# Tuning a nanobody against a DUF6514 protein

The surface this nanobody covers runs across several strands, over an adjoining loop and onto a hydrophobic helical patch. It belongs to a DUF6514 family protein from Eubacteriales, shown here as what may be a single domain.

Target: MQYLYRPNECQMTFQEAGARQVYGIDCYRRDRKDAPPVAQYRDVSIDRGEMDRLADRCNRGQLDPLQLEDVILDAIL

Starting nanobody: QVQLQESGGGSVQPGGSLTLSCAASGYTIRFRPMGWFRQAPGKENEGVAAIFNLNGTTTYADSVKGRFTISRDNAKDTVYLRMNSLKPEDTAIYYCASDGGGRGPTIEFDYWGQGTQVTVSS

Structure prediction before any mutation:
Amino acid sequence: MQYLYRPNECQMTFQEAGARQVYGIDCYRRDRKDAPPVAQYRDVSIDRGEMDRLADRCNRGQLDPLQLEDVILDAIL
Amino acid sequence: QVQLQESGGGSVQPGGSLTLSCAASGYTIRFRPMGWFRQAPGKENEGVAAIFNLNGTTTYADSVKGRFTISRDNAKDTVYLRMNSLKPEDTAIYYCASDGGGRGPTIEFDYWGQGTQVTVSS
């Protein structure tokens, strides 16, 4: 497997007191896990478990990162 | 290049309604938080409403809850702010803003439009 998919987590601050956790998905090259992801989608869902399951599907299916956006749209919408 | 263009501002009487639009070009808004901010004369910028994540979670300032509604049309890359029951204190320049696509653990509203004036007076 050439790629590794992992959920990501970001904070979105809208108002002074209002930070929100949002989750997405990263794609890394397996031999370069400390390099920046080759694909990244932030702000996909408020549900970490949903992104965990999506990353597992992408890893099991050996997804090509060029197809990642279509997979996200199909899974979440 | 990301560009945001607001429209729909104007003058209305108290109790009136306006809908603001924000057209995005140069990118797809589907994966980015979008927000409306406003600045009244002599005051700091304040967040008014935001819409985020793929299924469209919304948040509002307490001062506008129940009166304002944020929505988006991903096919048109456009975000709306429907403003009902307008009050004189809603008078401000309204700005559309979005996340500029950084890679860090913080999503910031760092791309801004030019603003559109909303005036609520008799």

All structures and outcomes here are computed, and none has been confirmed by experiment. Mutations are always in the nanobody, numbered sequentially rather than by an antibody scheme. Each mutant is built on the best design so far and compared with it.

## The hydrophobic contacts of the CDRs

Is it true that R30N, F52M, L54Y and F109Y together would leave binding unaffected? Prediction: no, binding drops sharply. Originally, R30 and L54 rest on the target's helical patch around L73, while F52 and F109 flank its M12. The mutant has no reliable pose, so the damage cannot be traced to any one mutation.

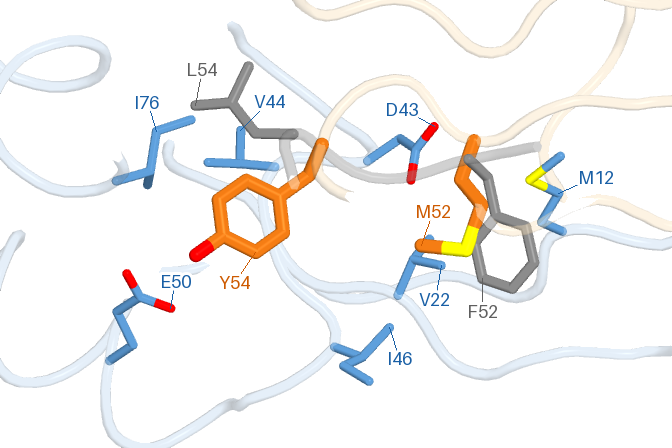
L54Y and F52M near the target's M12, V22, V44 and I76, with old side chains gray, new ones orange and target residues blue. These views use one predicted model apiece and draw its polar contacts as dashes; only those that persist from model to model count as bonds in the text.

Do N55V and F109V weaken or strengthen the grip? Prediction: they weaken it greatly. N55 only grazes the target's I76 and L77, whereas F109 lies against its M12 and F14. Valine may be too short to replace that ring, but the mutant cannot be placed with confidence and neither mutation is tested alone.

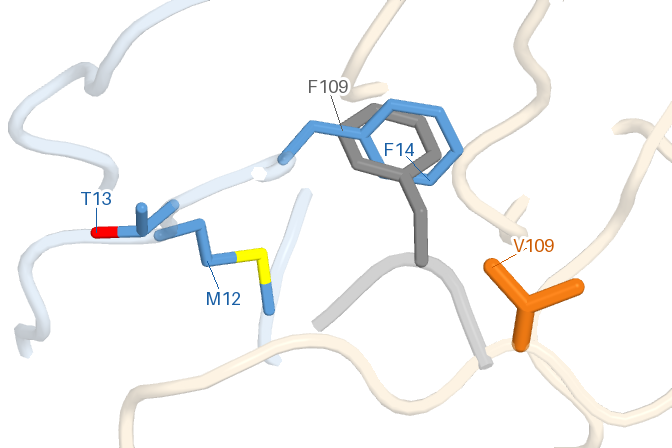
F109V beside the target's M12, T13 and F14.

Does pairing F52Y with I107V weaken binding? Prediction: yes, severely. Y52 touches the same target residues as F52. V107 keeps its backbone hydrogen bond to the target's Q11 and its contact with M12, but no longer reaches C10 or R42. The shorter side chain is the likelier culprit, though the pair leaves that unproven.

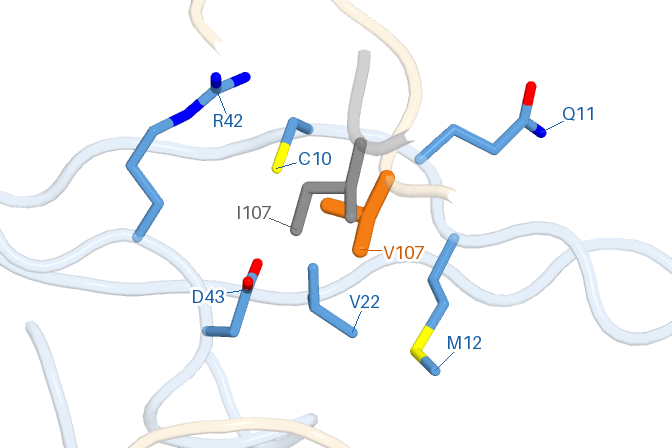
I107V among the target's C10, Q11, M12 and R42.

## The helices and the central loop

Claim: N55R makes a better binder. Agree or disagree? Prediction: agree, it binds better. Where asparagine merely brushed the surface, this CDR2 arginine forms a salt bridge with the target's E50, lies along I76 and hydrogen bonds to that residue's backbone. A long chain with a positive tip seems to suit a hydrophobic edge beside an acid. Although the nanobody's L54 loses touch with the target's L77, N55R is carried forward.

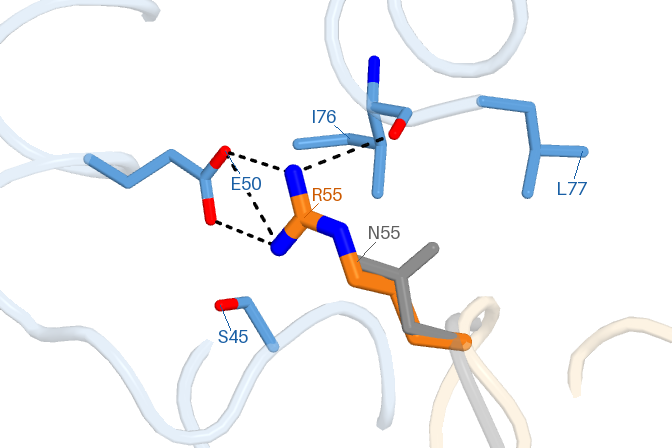
N55R near the target's E50, I76 and L77.

Would D99T with T106Y leave binding unaffected? Prediction: no, binding drops. In CDR3, D99 makes a salt bridge with the target's R42, while neutral T99 finds no lasting partner. Y106 preserves a backbone hydrogen bond to R42 and adds contact with the target's Q11, which apparently does not make up for the missing charge pair.

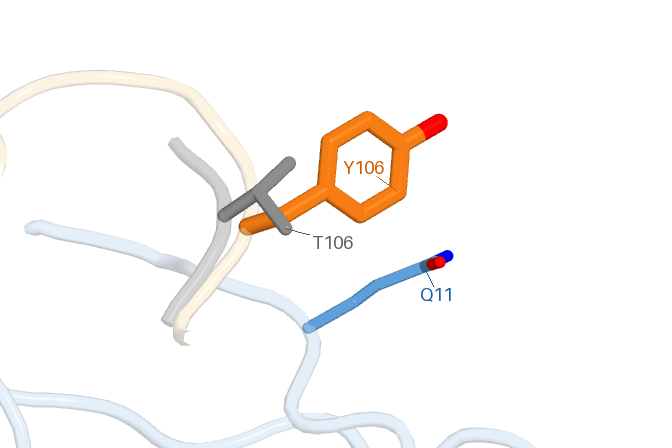
T106Y next to the target's Q11.

Can you tell whether R30Y, P33F, L54I and P105Y loosen or tighten the grip? Prediction: they loosen it greatly. Beforehand, R30 and L54 cover the target's L73, P33 sits against its M12 and D43, and P105 pairs backbones with its Q11. With all the CDRs altered and no dependable pose, the cause remains open.

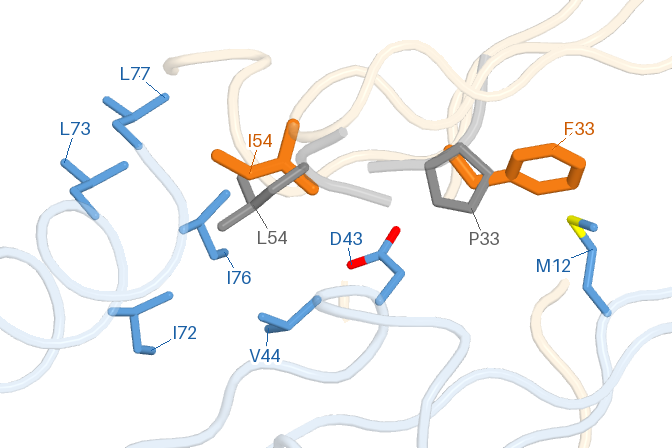
L54I and P33F with the target's M12, D43, V44 and L73.

Does N53V weaken binding? Prediction: yes, drastically. N53 nestles against the target's D43 and S45, with a backbone hydrogen bond to D43. This mutation alone leaves no trustworthy pose. Valine branches close to the backbone, so it may crowd the target's loop or resist the shape CDR2 needs here.

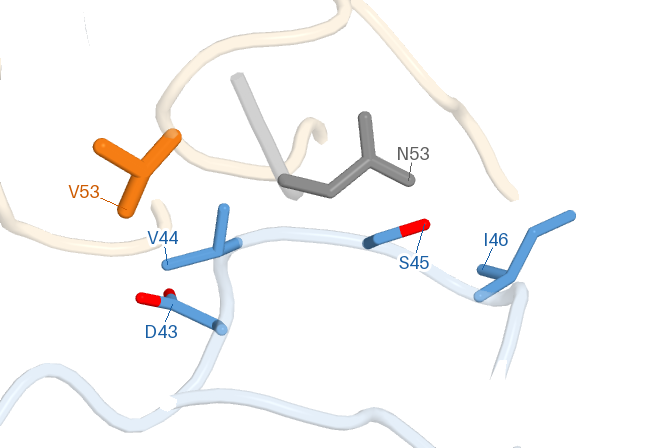
N53V beside the target's D43, V44, S45 and I46.

## CDR3 along the strands, CDR2 beside the helices

Claim: N53G, T57V, R103P and P105Y together improve binding. Do you agree? Prediction: agree, the mutant binds better. G53 keeps the backbone bond to the target's D43, consistent with that position needing flexibility or room. V57 settles against the target's I46, which threonine only skimmed. P103 replaces arginine's hydrogen bond to the target's P37 with a backbone bond to Q40.

Y105 retains the backbone pairing with the target's Q11, spreads over N8, C10 and D26, and hydrogen bonds to D26 and Q40. A ring with a hydroxyl looks well suited to this partly polar face, but the credit belongs to the group, and all four mutations are kept.

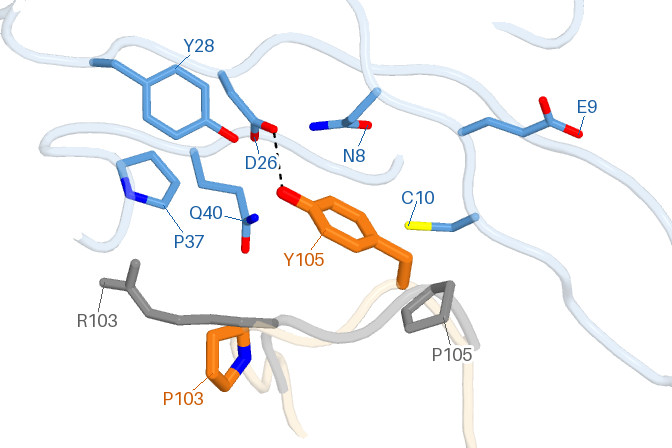
P105Y and R103P near the target's N8, C10, D26, P37 and Q40.

Is it true that D99N with T106S would make no difference to binding? Prediction: no, binding falls. N99 touches the target's M12 but gives up the salt bridge to R42, and S106 loses the backbone bond to that same arginine. A new salt bridge from the nanobody's R30 to the target's E69 does not rescue the mutant. Asparagine is nearly aspartate's shape, so charge may be what counts at 99.

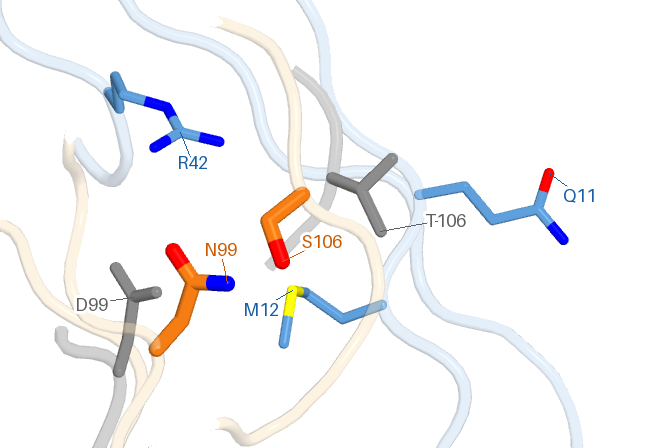
D99N and T106S around the target's Q11, M12 and R42.

Do L54I and F109L strengthen or weaken the hold? Prediction: they weaken it. I54 keeps leucine's contacts and also reaches the target's L77. L109 stays on the target's F14 but leaves M12, and the nanobody's T106 loses its bond to the target's R42. Those losses may contribute, as may isoleucine's different branching.

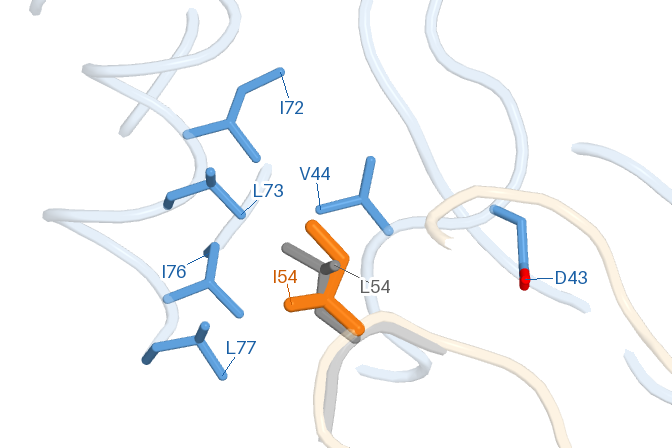
L54I among the target's V44, I72, L73, I76 and L77.

Does R55Y weaken binding? Prediction: yes, by a wide margin. Tyrosine still lies against the target's I76 and bonds to its backbone, but the salt bridge with E50 becomes a neutral hydrogen bond. Since so much else survives this single mutation, the positive charge probably matters, though a rigid ring may also fit less well.

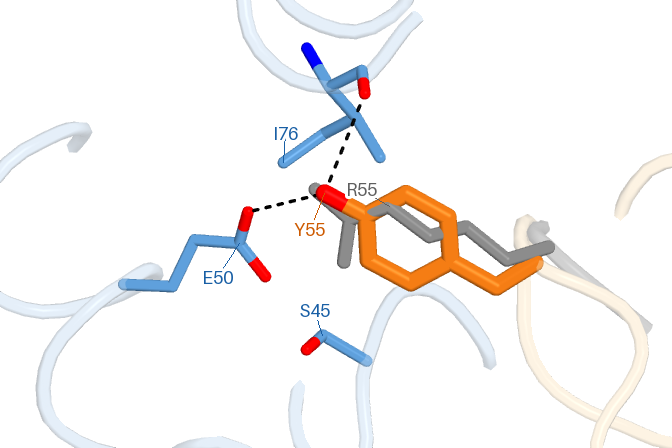
R55Y beside the target's S45, E50 and I76.

## The strand face and its neighbors

Claim: the A50W and F52Y mutant is the better binder. Agree or disagree? Prediction: agree, binding improves. The nanobody's A50 touches only the target's F14, while W50 extends to A17. F52, which in the best design so far contacts the target's M12 and I46, becomes a tyrosine that also meets F14, R20 and V22.

The larger aromatics seem to cover this face more fully, even as the nanobody's F37, T106 and F109 shed contacts. Both mutations are kept. Tyrosine is thus acceptable at 52 in this setting, adding to the suspicion around the earlier I107V.

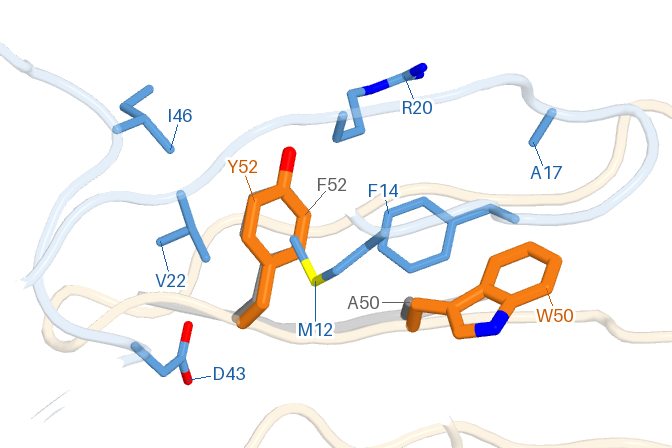
F52Y and A50W over the target's M12, F14, A17, R20 and V22.

Would binding be unaffected by L54G, G101L, P103G and Y105G? Prediction: no, it falls steeply. G54 and G105 retain their backbone pairings with the target's V44 and Q11, but their side-chain contacts vanish. G103 loses the bond to the target's Q40, and L101 skims R42 just as glycine did. Backbone pairing alone appears insufficient, and the added glycines may also loosen the loops.

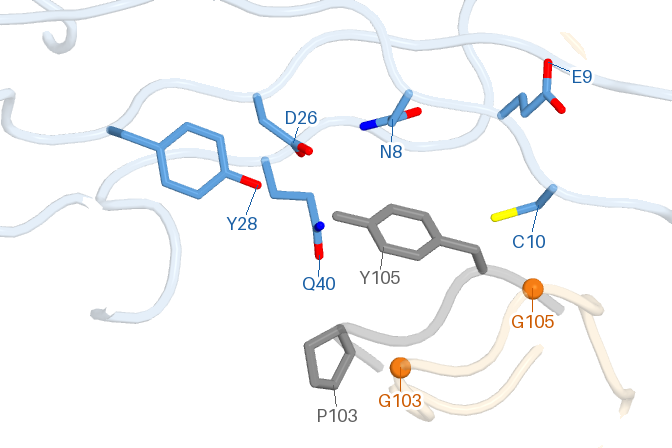
Y105G and P103G near the target's N8, C10, D26 and Q40.

What do R30F and D99W do to the grip, weaken it or strengthen it? Prediction: they weaken it greatly. R30 leans on the target's L73 and D99 pairs with its R42. Tryptophan cannot supply that negative charge and adds considerable bulk, but without a credible pose the two effects cannot be separated.

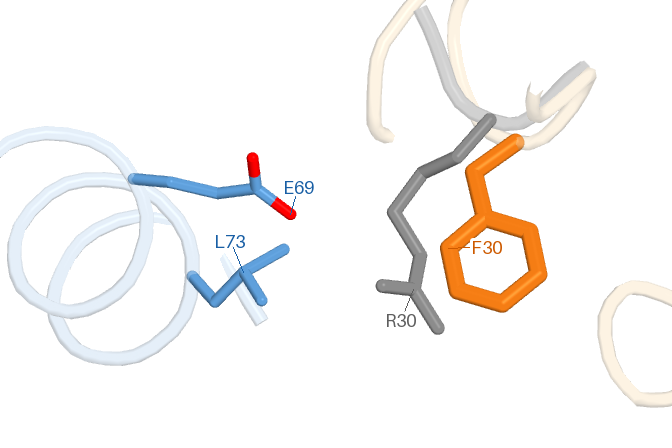
R30F, with the mutant laid onto the earlier design's pose, near the target's E69 and L73.

Does combining W50A, R55K, D99E and Y105D weaken binding? Prediction: yes, heavily. K55 and E99 preserve the salt bridges to the target's E50 and R42, although lysine misses the I76 backbone. A50 no longer reaches the target's A17. D105 keeps only the backbone pairing with the target's Q11 and puts a negative charge near its D26, which may repel it. Keeping the salt bridges is evidently not enough.

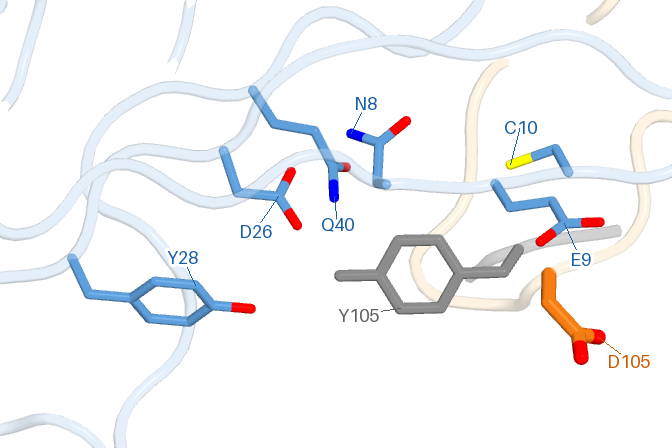
Y105D facing the target's N8, C10, D26 and Q40.

Claim: Y52M with I107W gives a better binder. Would you agree? Prediction: disagree, it binds far worse. M52 holds the target's F14 and V22 but lets go of M12, R20 and I46. W107 gains contact with the target's R42 and D43 yet loses the backbone bond to Q11, and the nanobody's Y105 loses its bond to the target's Q40. The bulky ring may be prying CDR3 off the strand.

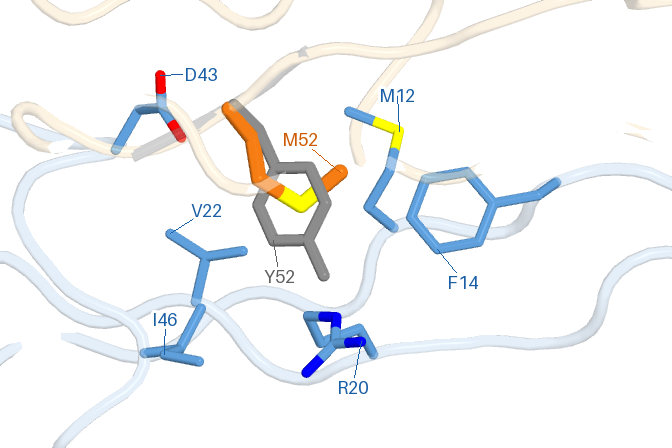
Y52M near the target's M12, F14, R20, V22 and I46.

## The patch around the target's V44

Is it true that L54M with G102I would leave binding as it is? Prediction: no, binding drops sharply. M54 keeps leucine's contacts and adds the target's I72. However, I102 loses glycine's backbone bond to the target's R42, and the nanobody's F31 slips off the target's V44. A branched side chain may distort CDR3, or methionine may crowd the patch.

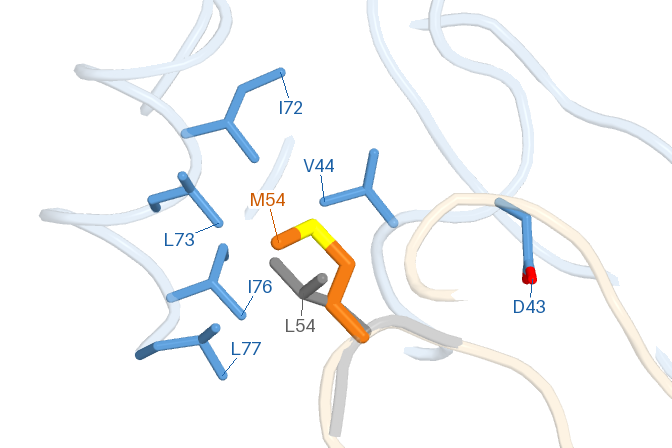
L54M among the target's V44, I72, L73, I76 and L77.

Does F31G weaken or strengthen the hold on the target? Prediction: it weakens it. The CDR1 ring lies against the target's Y41, V44, E69 and I72, whereas glycine only grazes D43. The nanobody's L54 also loses the target's L73 and L77, suggesting that F31 both fills this hollow and steadies CDR2.

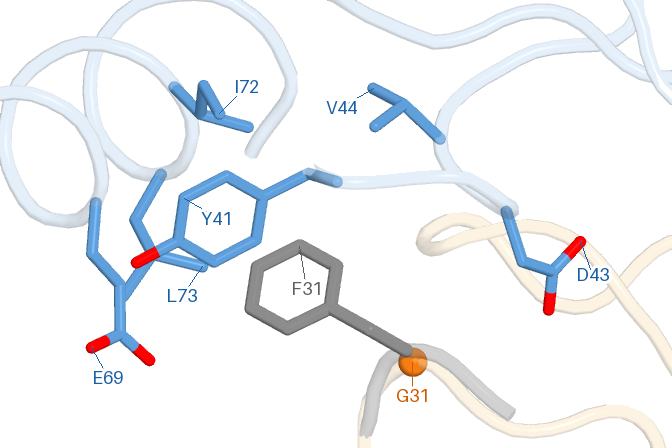
F31G near the target's Y41, V44, E69 and I72.

## What this target asks of a binder

The best design overall carries A50W, F52Y, N53G, N55R, T57V, R103P and P105Y. It has a confidently modelled interface and is predicted to bind far better than the starting nanobody.

Final nanobody: QVQLQESGGGSVQPGGSLTLSCAASGYTIRFRPMGWFRQAPGKENEGVAWIYGLRGVTTYADSVKGRFTISRDNAKDTVYLRMNSLKPEDTAIYYCASDGGGPGYTIEFDYWGQGTQVTVSS

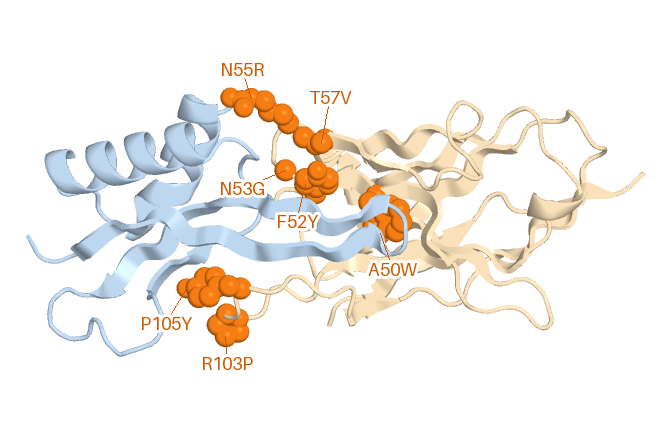
The final complex, with the target pale blue, the nanobody pale orange and side chains that differ from the start as orange spheres.

The predictions favor hydrophobic cover for the target's V44 and nearby helical patch, supplied by the nanobody's F31 and L54. On the strands, they favor aromatics at 50, 52 and 109 around the target's M12 and F14, isoleucine at 107 by its C10, and tyrosine at 105 reaching its D26 and Q40. They also favor opposite charges, with the nanobody's R55 facing the target's E50 and its D99 facing the target's R42.

Beneath these contacts, the favored designs pair backbones with the target's Q11 and V44, and have a glycine at 102 that bonds to its R42. Single mutations argue against valine at 53, tyrosine at 55 and removing the ring at 31. More tentatively, since the evidence comes from combined mutations, the predictions favor keeping leucine at 54 and avoiding a neutral residue at 99, a small or acidic one at 105, or a change of size at 107.